# Designing a minibinder for a Sphingomonas phasin domain-containing protein

Target, a phasin domain-containing protein from Sphingomonas: MTDDRNDMGRAAADAAQNATDRMRASGQHMLESGSTISTKILDQVESNTQEAFAAMRAAAQAKDLSQVMQIQSDYLRTQGQRSMEQAREIGQLIMQFGRASVSPGGGSDAA

Starting binder: SFSPEEIKRIIKSFLSQQKKINKEANEYLKSELKKFGLDDDEEVEAILDVYEALQDAPLAAAL

All structures and binding effects here are computed rather than measured, and may be mistaken.

## Tyr28Glu/Leu54Ala

Binder Tyr28, in helix 1, lies against target Met84 and hydrogen-bonds to Arg88. Binder Leu54, in helix 2, contacts target Ile41. Would Tyr28Glu/Leu54Ala help or hurt the interaction?

Prediction: Help, greatly. This candidate becomes the incumbent, the design on which further substitutions are made.

Glu28 forms a salt bridge with target Arg88, while Ala54 only grazes the target. The binder shifts, and its Glu32 gains a hydrogen bond to target Gln92. Charge pairing plausibly contributes, though neither substitution is tested alone.

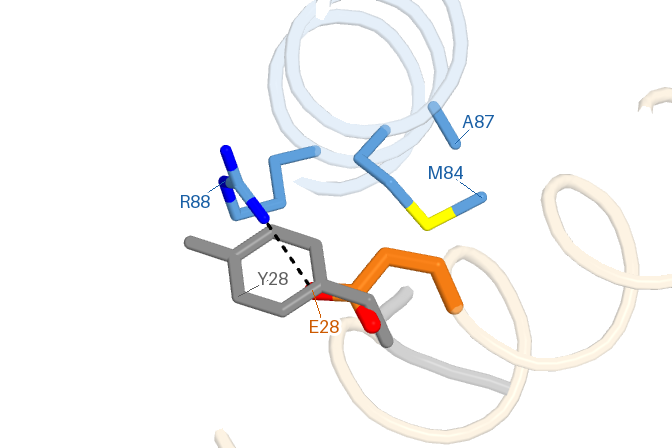
Tyr28Glu, with the old side chain gray, the new one orange, and target Met84, Ala87 and Arg88 blue. Only one of the repeated predictions is pictured each time, with dashes for its possible hydrogen bonds; the text follows the consensus of the predictions, so the two can differ.

## Gln17Leu/Tyr51Phe

Binder Gln17 (helix 1) brushes target Gln72 and Tyr75; binder Tyr51 (helix 2) contacts target Ile41, Ala87 and Ile90. Gln17Leu/Tyr51Phe: keep or toss?

Prediction: Toss; binding worsens.

Leu17 settles against target Gln72 and Leu76, but Phe51 loses target Ile41, and binder Glu32 loses its hydrogen bond. Either substitution could be responsible.

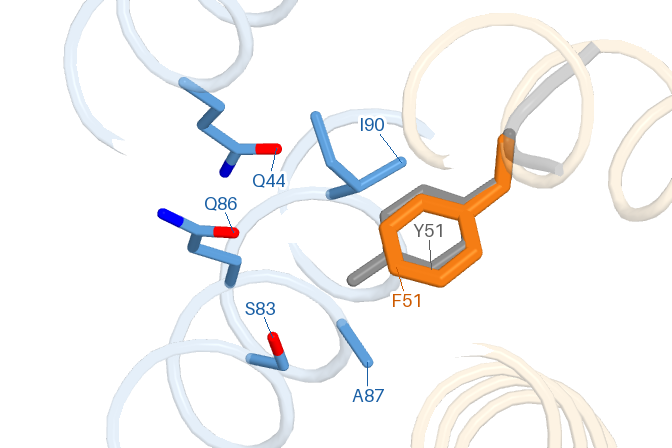
Tyr51Phe beside target Gln86, Ala87 and Ile90.

## Pro58Asn

Binder Pro58, late in helix 2, rests on target Val45 and Thr49. Does Pro58Asn make the binder stick better?

Prediction: No, it makes binding much worse.

Asn58 keeps both neighbors and hydrogen-bonds to target Thr49, while distant binder Glu32 loses target Gln92. The new bond may not repay the cost of drawing a polar amide out of water.

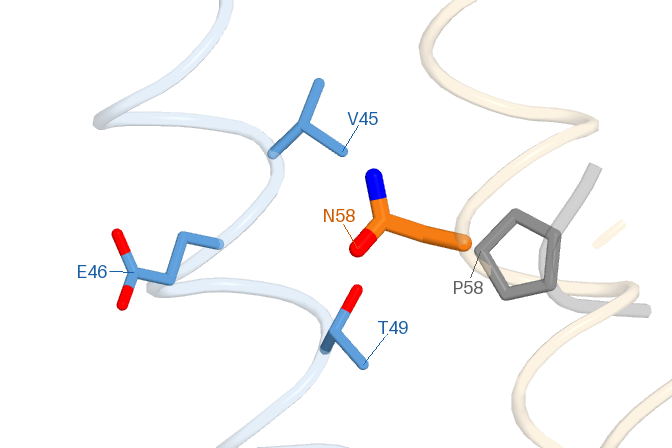
Pro58Asn with target Val45, Glu46 and Thr49.

## Ala25Met/Gln55His/Pro58Asn

Binder Ala25 (helix 1) touches target Ser83. In helix 2, Gln55 skims target Val45 and Asn48, and Pro58 meets target Val45 and Thr49. Which direction does affinity move with Ala25Met/Gln55His/Pro58Asn?

Prediction: Sharply downward.

Met25 adds target Ala87, His55 leans on target Val45, and Asn58 again bonds to target Thr49. The extra packing apparently cannot rescue Pro58Asn.

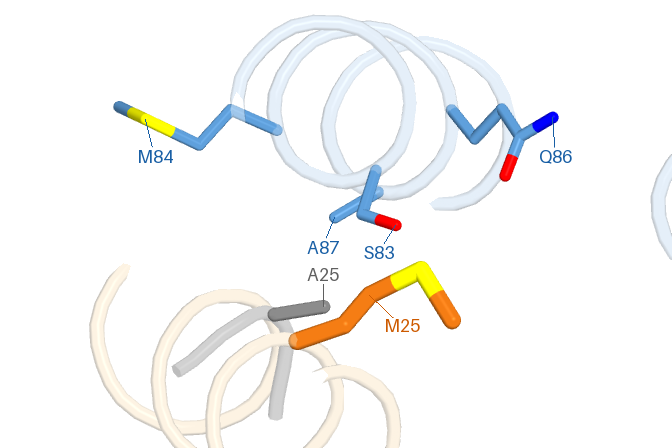
Ala25Met near target Ser83 and Ala87.

## Phe36Leu

Binder Phe36, at the end of helix 1, contacts target Gln92 and Met95. Is binding increased, decreased or unchanged by Phe36Leu?

Prediction: Increased, making this the incumbent.

Leu36 keeps both partners. A smaller hydrophobic side chain may fit more comfortably, but the contacts do not explain the gain.

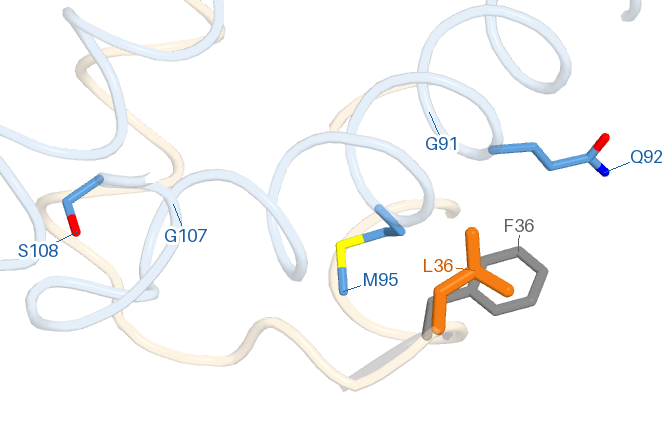
Phe36Leu beside target Gly91, Gln92 and Met95.

## Ile11Arg/Tyr51Phe

Binder Ile11 (helix 1) sits against target Met56, and binder Tyr51 against target Ile41 and Ile90. Would Ile11Arg/Tyr51Phe help or hurt?

Prediction: Hurt.

The binder shifts, Arg11 finds no lasting partner, and Phe51 trades target Ile41 for Gln86 and Ala87. A charge probably suits the methionine surface poorly, although the two effects are not separated.

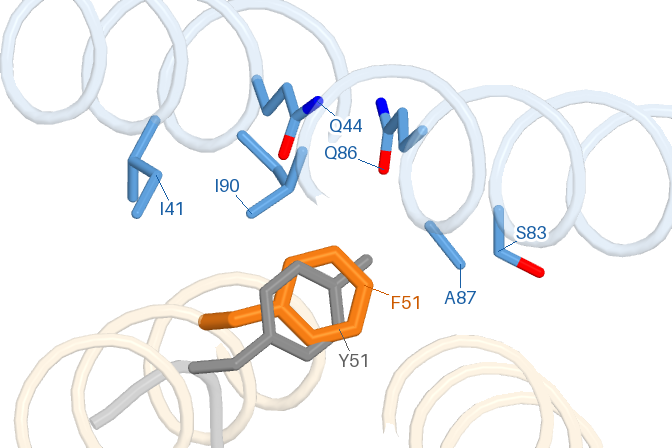
Tyr51Phe among target Ile41, Gln86, Ala87 and Ile90.

## Tyr51Phe

Here binder Tyr51, touching target Ile41 and Ile90, gives up only its hydroxyl. Tyr51Phe: keep or toss?

Prediction: Toss; binding weakens.

Phe51 holds target Ile90 but loses Ile41. The hydroxyl may extend or orient the ring's contact, and its removal probably contributes to both earlier Tyr51Phe results.

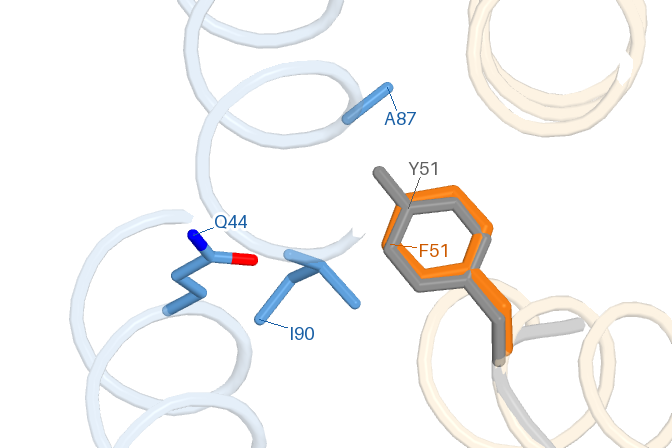
Tyr51Phe with target Gln44, Ala87 and Ile90.

## Leu29Arg/Glu43Asp/Ala54Gly

Binder Leu29 (helix 1) contacts target Ile90. In helix 2, Glu43 grazes the target around Met30, and Ala54 brushes target Ile41 and Val45. Does Leu29Arg/Glu43Asp/Ala54Gly improve binding?

Prediction: No, binding is far worse.

In a shifted pose, Arg29 leaves target Ile90 and hydrogen-bonds to Gln86. Binder Asp43 has no stable contact, and the Gly54 backbone bonds to target Thr49. Lost hydrophobic packing and a helix loosened by glycine are both plausible causes.

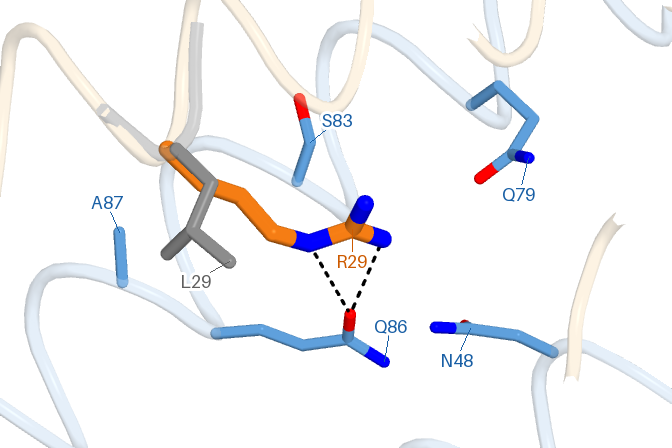
Leu29Arg near target Ser83, Gln86 and Ala87.

## Glu32Ile

Binder Glu32 (helix 1) lies along target Arg88 and hydrogen-bonds to Gln92. Which way does affinity move with Glu32Ile?

Prediction: Downward.

Ile32 still touches target Arg88 but cannot make the hydrogen bond, and binder Leu33 and Leu36 lose contacts too. Glutamate may anchor this end of the helix.

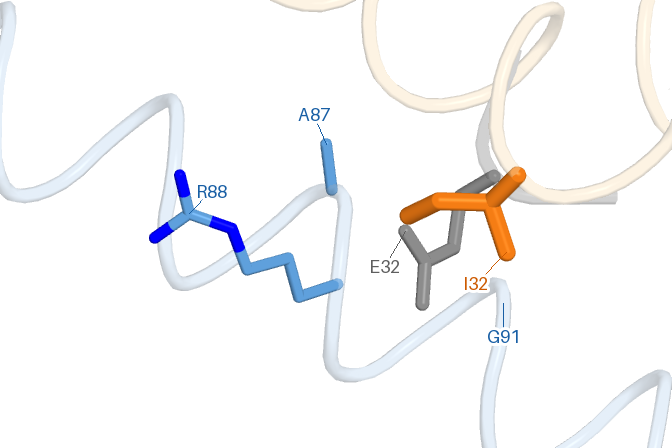
Glu32Ile beside target Ala87, Arg88 and Gly91.

## Ile7Leu/Pro58Gln

Binder Ile7 (helix 1) has no consistent partner, while Pro58 touches target Val45. How would you classify binding after Ile7Leu/Pro58Gln: increased, decreased or unchanged?

Prediction: Decreased.

Leu7 reaches target Ala60, Gln58 moves to target Thr49, and binder Tyr51 loses target Ile90. Given the Pro58Asn result, replacing proline is the likelier cause.

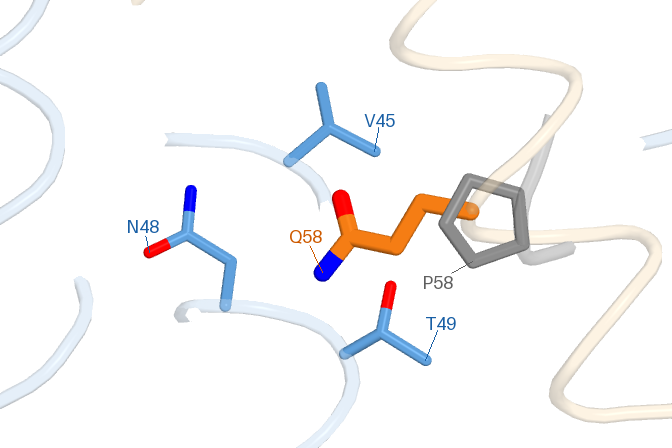
Pro58Gln with target Val45, Asn48 and Thr49.

## Phe2Asp/Tyr51Lys

Phe2, in the binder's opening loop, nestles among target Ala62, Asp64, Leu65 and Val68. Binder Tyr51 spans target Ile41 and Ile90. Would Phe2Asp/Tyr51Lys help or hurt?

Prediction: Hurt, severely.

The binder moves, Asp2 disengages, and Lys51 retains only target Ile41. Both charges seem ill suited to these largely hydrophobic patches, and target Asp64 may repel the new aspartate.

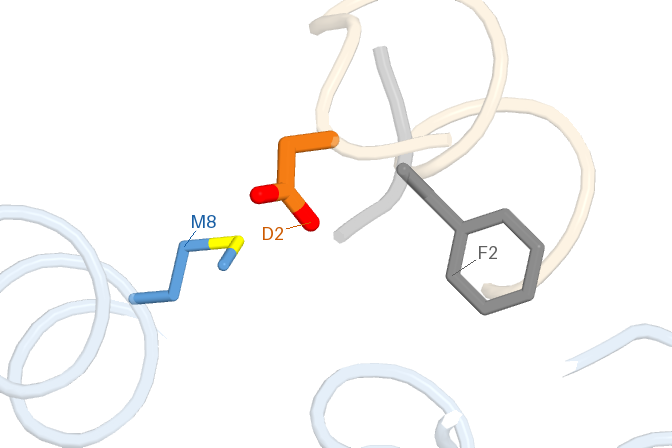
Phe2Asp with target Met8.

## Phe2Val/Phe14Ile/Gln18Leu

Binder Phe2 covers the patch around target Leu65. In helix 1, Phe14 contacts target Ala55, Met56, Ala59, Gln72 and Tyr75, and binder Gln18 hydrogen-bonds to that tyrosine. Phe2Val/Phe14Ile/Gln18Leu: keep or toss?

Prediction: Toss; binding worsens greatly.

This candidate cannot be placed reliably on the target, so its contacts are unknown. Removing two rings and a hydrogen bond together may leave too little to seat helix 1.

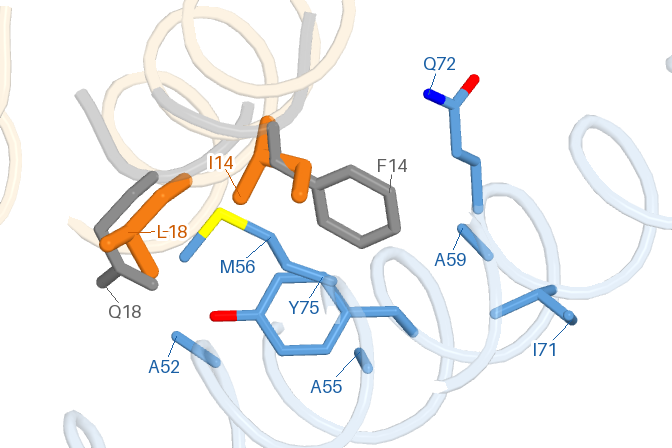
Phe14Ile/Gln18Leu overlaid on the incumbent's pose, near target Met56, Gln72 and Tyr75.

## Glu28Lys/Glu32Leu/Val50Thr

Binder Glu28 pairs with target Arg88, and binder Glu32 with target Gln92; Val50, in helix 2, lacks a steady partner. Does Glu28Lys/Glu32Leu/Val50Thr tighten binding?

Prediction: No, it weakens binding greatly.

Lys28 puts a positive charge near target Arg88, Leu32 loses the hydrogen bond, and Thr50 meets target Met30. Turning a salt bridge into repulsion probably explains part of the loss.

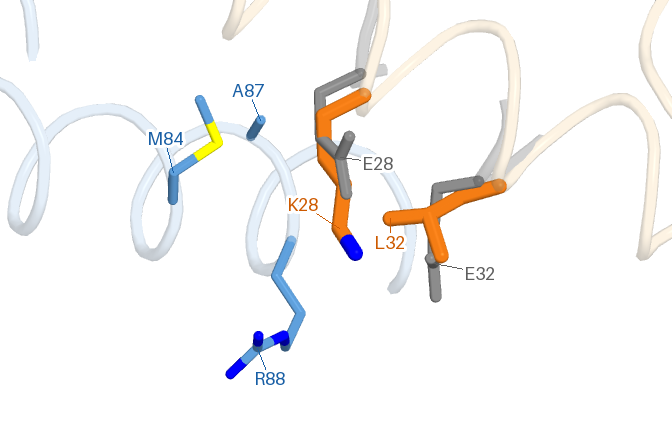
Glu28Lys/Glu32Leu beside target Met84, Ala87 and Arg88.

## Ala54Gly/Pro58Asp

Binder Ala54 lightly touches target Ile41 and Val45, and binder Pro58 rests on the same valine. Where does affinity go with Ala54Gly/Pro58Asp?

Prediction: Steeply downward.

Gly54 makes only faint contact, Asp58 hydrogen-bonds to target Thr49, and the shifted binder's Tyr51 loses target Ile41. Added flexibility and a charge beside valine could both be costly.

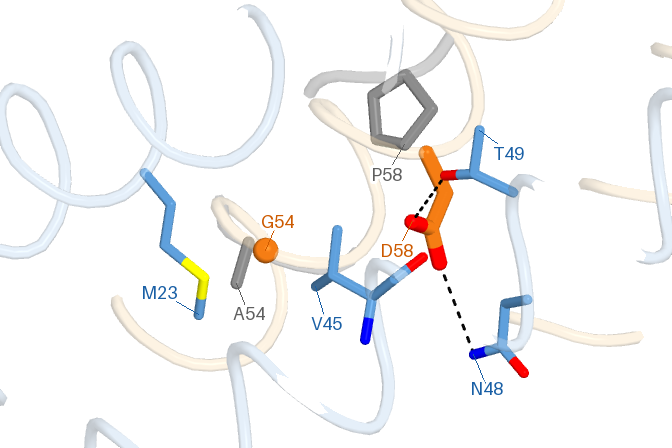
Ala54Gly/Pro58Asp near target Met23, Val45 and Thr49.

## Ile7Leu/Gln17Leu/Gln55Leu

In the binder, Ile7 has no lasting contact, Gln17 skims target Gln72 and Tyr75, and Gln55 grazes target Val45. Is binding increased, decreased or unchanged by Ile7Leu/Gln17Leu/Gln55Leu?

Prediction: Increased; this candidate becomes the incumbent.

Leu7 reaches target Ala60 and Leu17 lies against target Gln72, while Leu55 remains peripheral. Added packing may explain the gain, though no single leucine can be credited. Earlier, Tyr51Phe and Pro58Gln may have masked a benefit.

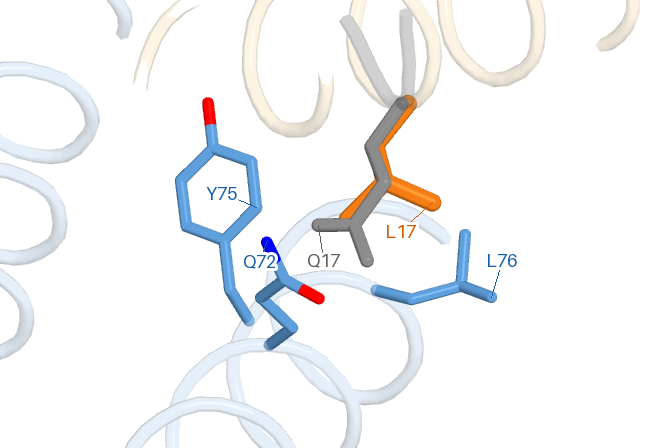
Gln17Leu with target Gln72, Tyr75 and Leu76.

## Glu24Ala/Pro58Gln

Binder Glu24 (helix 1) just reaches target Met84, and binder Pro58 contacts target Val45. Would Glu24Ala/Pro58Gln help or hurt?

Prediction: Hurt.

Both new residues keep those neighbors, but binder Tyr51 again loses target Ile90. Replacing proline may disturb how helix 2 sits.

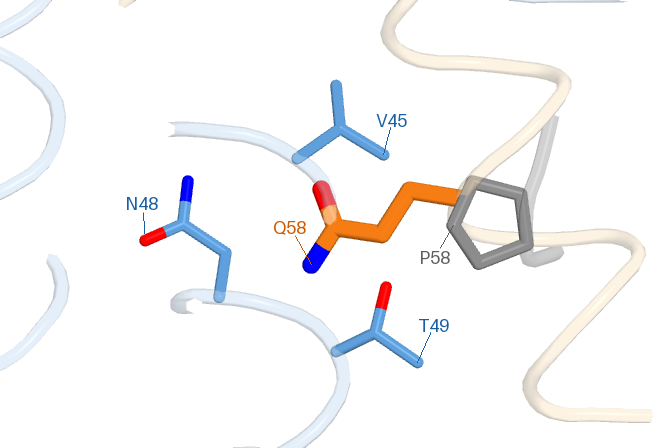
Pro58Gln beside target Val45, Asn48 and Thr49.

## Leu33Ala

Binder Leu33 (helix 1) fits against target Gly91, Ile94 and Met95. Leu33Ala: keep or toss?

Prediction: Toss; binding worsens.

Ala33 loses these contacts, the pose changes, and binder Leu36 and Leu38 each lose a partner. Alanine is probably too short to support this hydrophobic cluster.

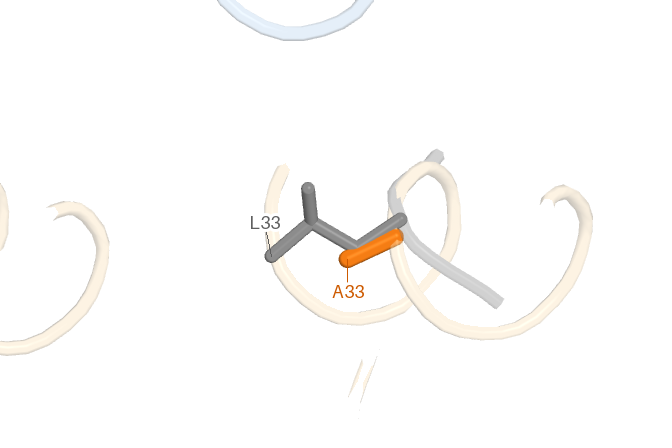
Leu33Ala, with no target residue near enough to draw.

## Glu32Ile on the current incumbent

Binder Glu32 still touches target Arg88 and hydrogen-bonds to Gln92. With the three added leucines present, does Glu32Ile make the binder stick better?

Prediction: No, binding is worse.

Ile32 keeps target Arg88, but the hydrogen bond and neighboring leucine contacts disappear as before, supporting an anchoring role for glutamate.

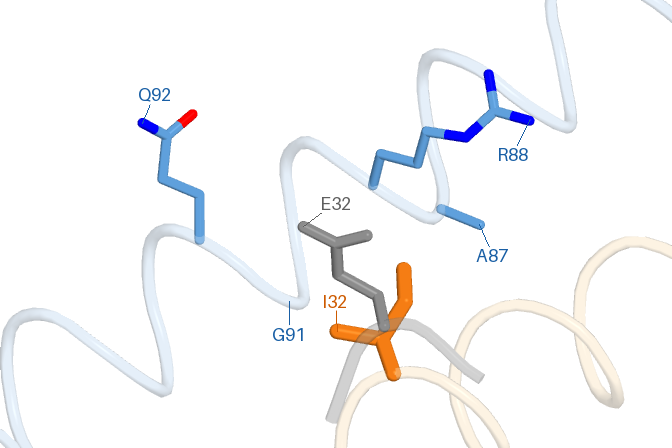
Glu32Ile near target Arg88, Gly91 and Gln92.

## Glu24Ala/Lys35Glu/Tyr51Phe

In binder helix 1, Glu24 brushes target Met84, while Lys35 has no regular partner. Binder Tyr51 contacts target Ile41, Ala87 and Ile90. Does Glu24Ala/Lys35Glu/Tyr51Phe leave binding increased, decreased or unchanged?

Prediction: Decreased.

The contacts stay the same and offer no explanation, although the outcome agrees with Tyr51Phe alone.

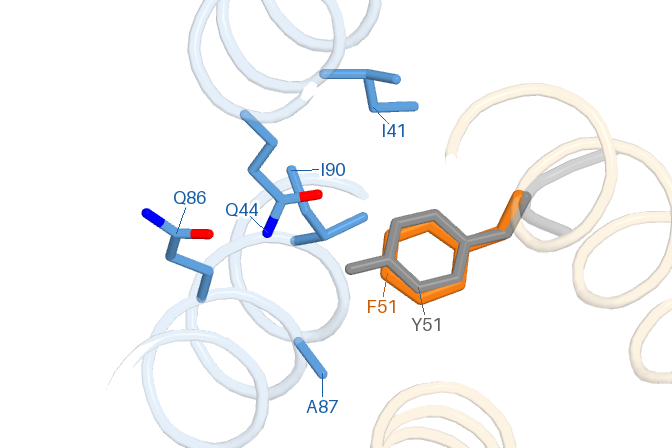
Tyr51Phe among target Ile41, Ala87 and Ile90.

## What this target wants from a binder

The best design carries Ile7Leu/Gln17Leu/Tyr28Glu/Phe36Leu/Leu54Ala/Gln55Leu. Its interface is confidently modelled, and it is predicted to bind far better than the starting binder.

Final binder: SFSPEELKRIIKSFLSLQKKINKEANEELKSELKKLGLDDDEEVEAILDVYEAALDAPLAAAL

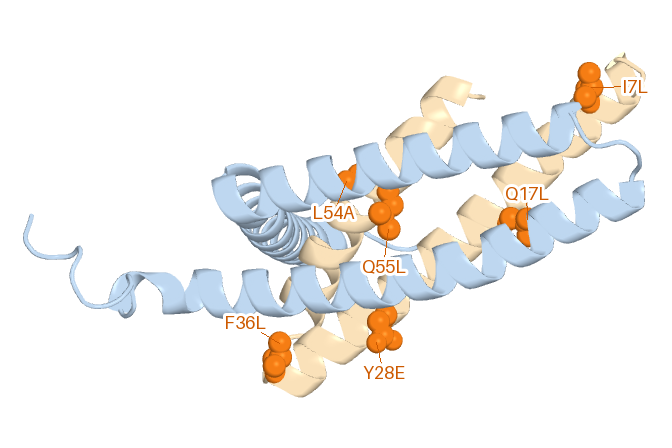
The final complex, with the target pale blue, the binder pale orange and the substituted side chains as orange spheres.

The predictions favor an interface carried mainly by binder helix 1 and its flanking loops. At one end, aromatic Phe2 and Phe14 cover the patches around target Leu65 and Met56, with leucines at 7 and 17 adding contact. Binder Ser13 and Gln18 hydrogen-bond to target Gln72 and Tyr75. Farther along, glutamates at 28 and 32 suit target Arg88 and Gln92, while leucines at 29, 33, 36 and 38 cover the surface around target Ile90, Ile94 and Met95. On helix 2, the preferred residues are tyrosine at 51, hydroxyl included, and proline at 58.

The predictions argue against polar replacements at binder position 58, shortening Leu33 and making position 32 hydrophobic. Less directly, combined substitutions warn against charges on hydrophobic patches, a positive residue facing target Arg88, glycine at 54, and removing the rings at 2 and 14. A new hydrogen bond alone is no assurance of better predicted binding.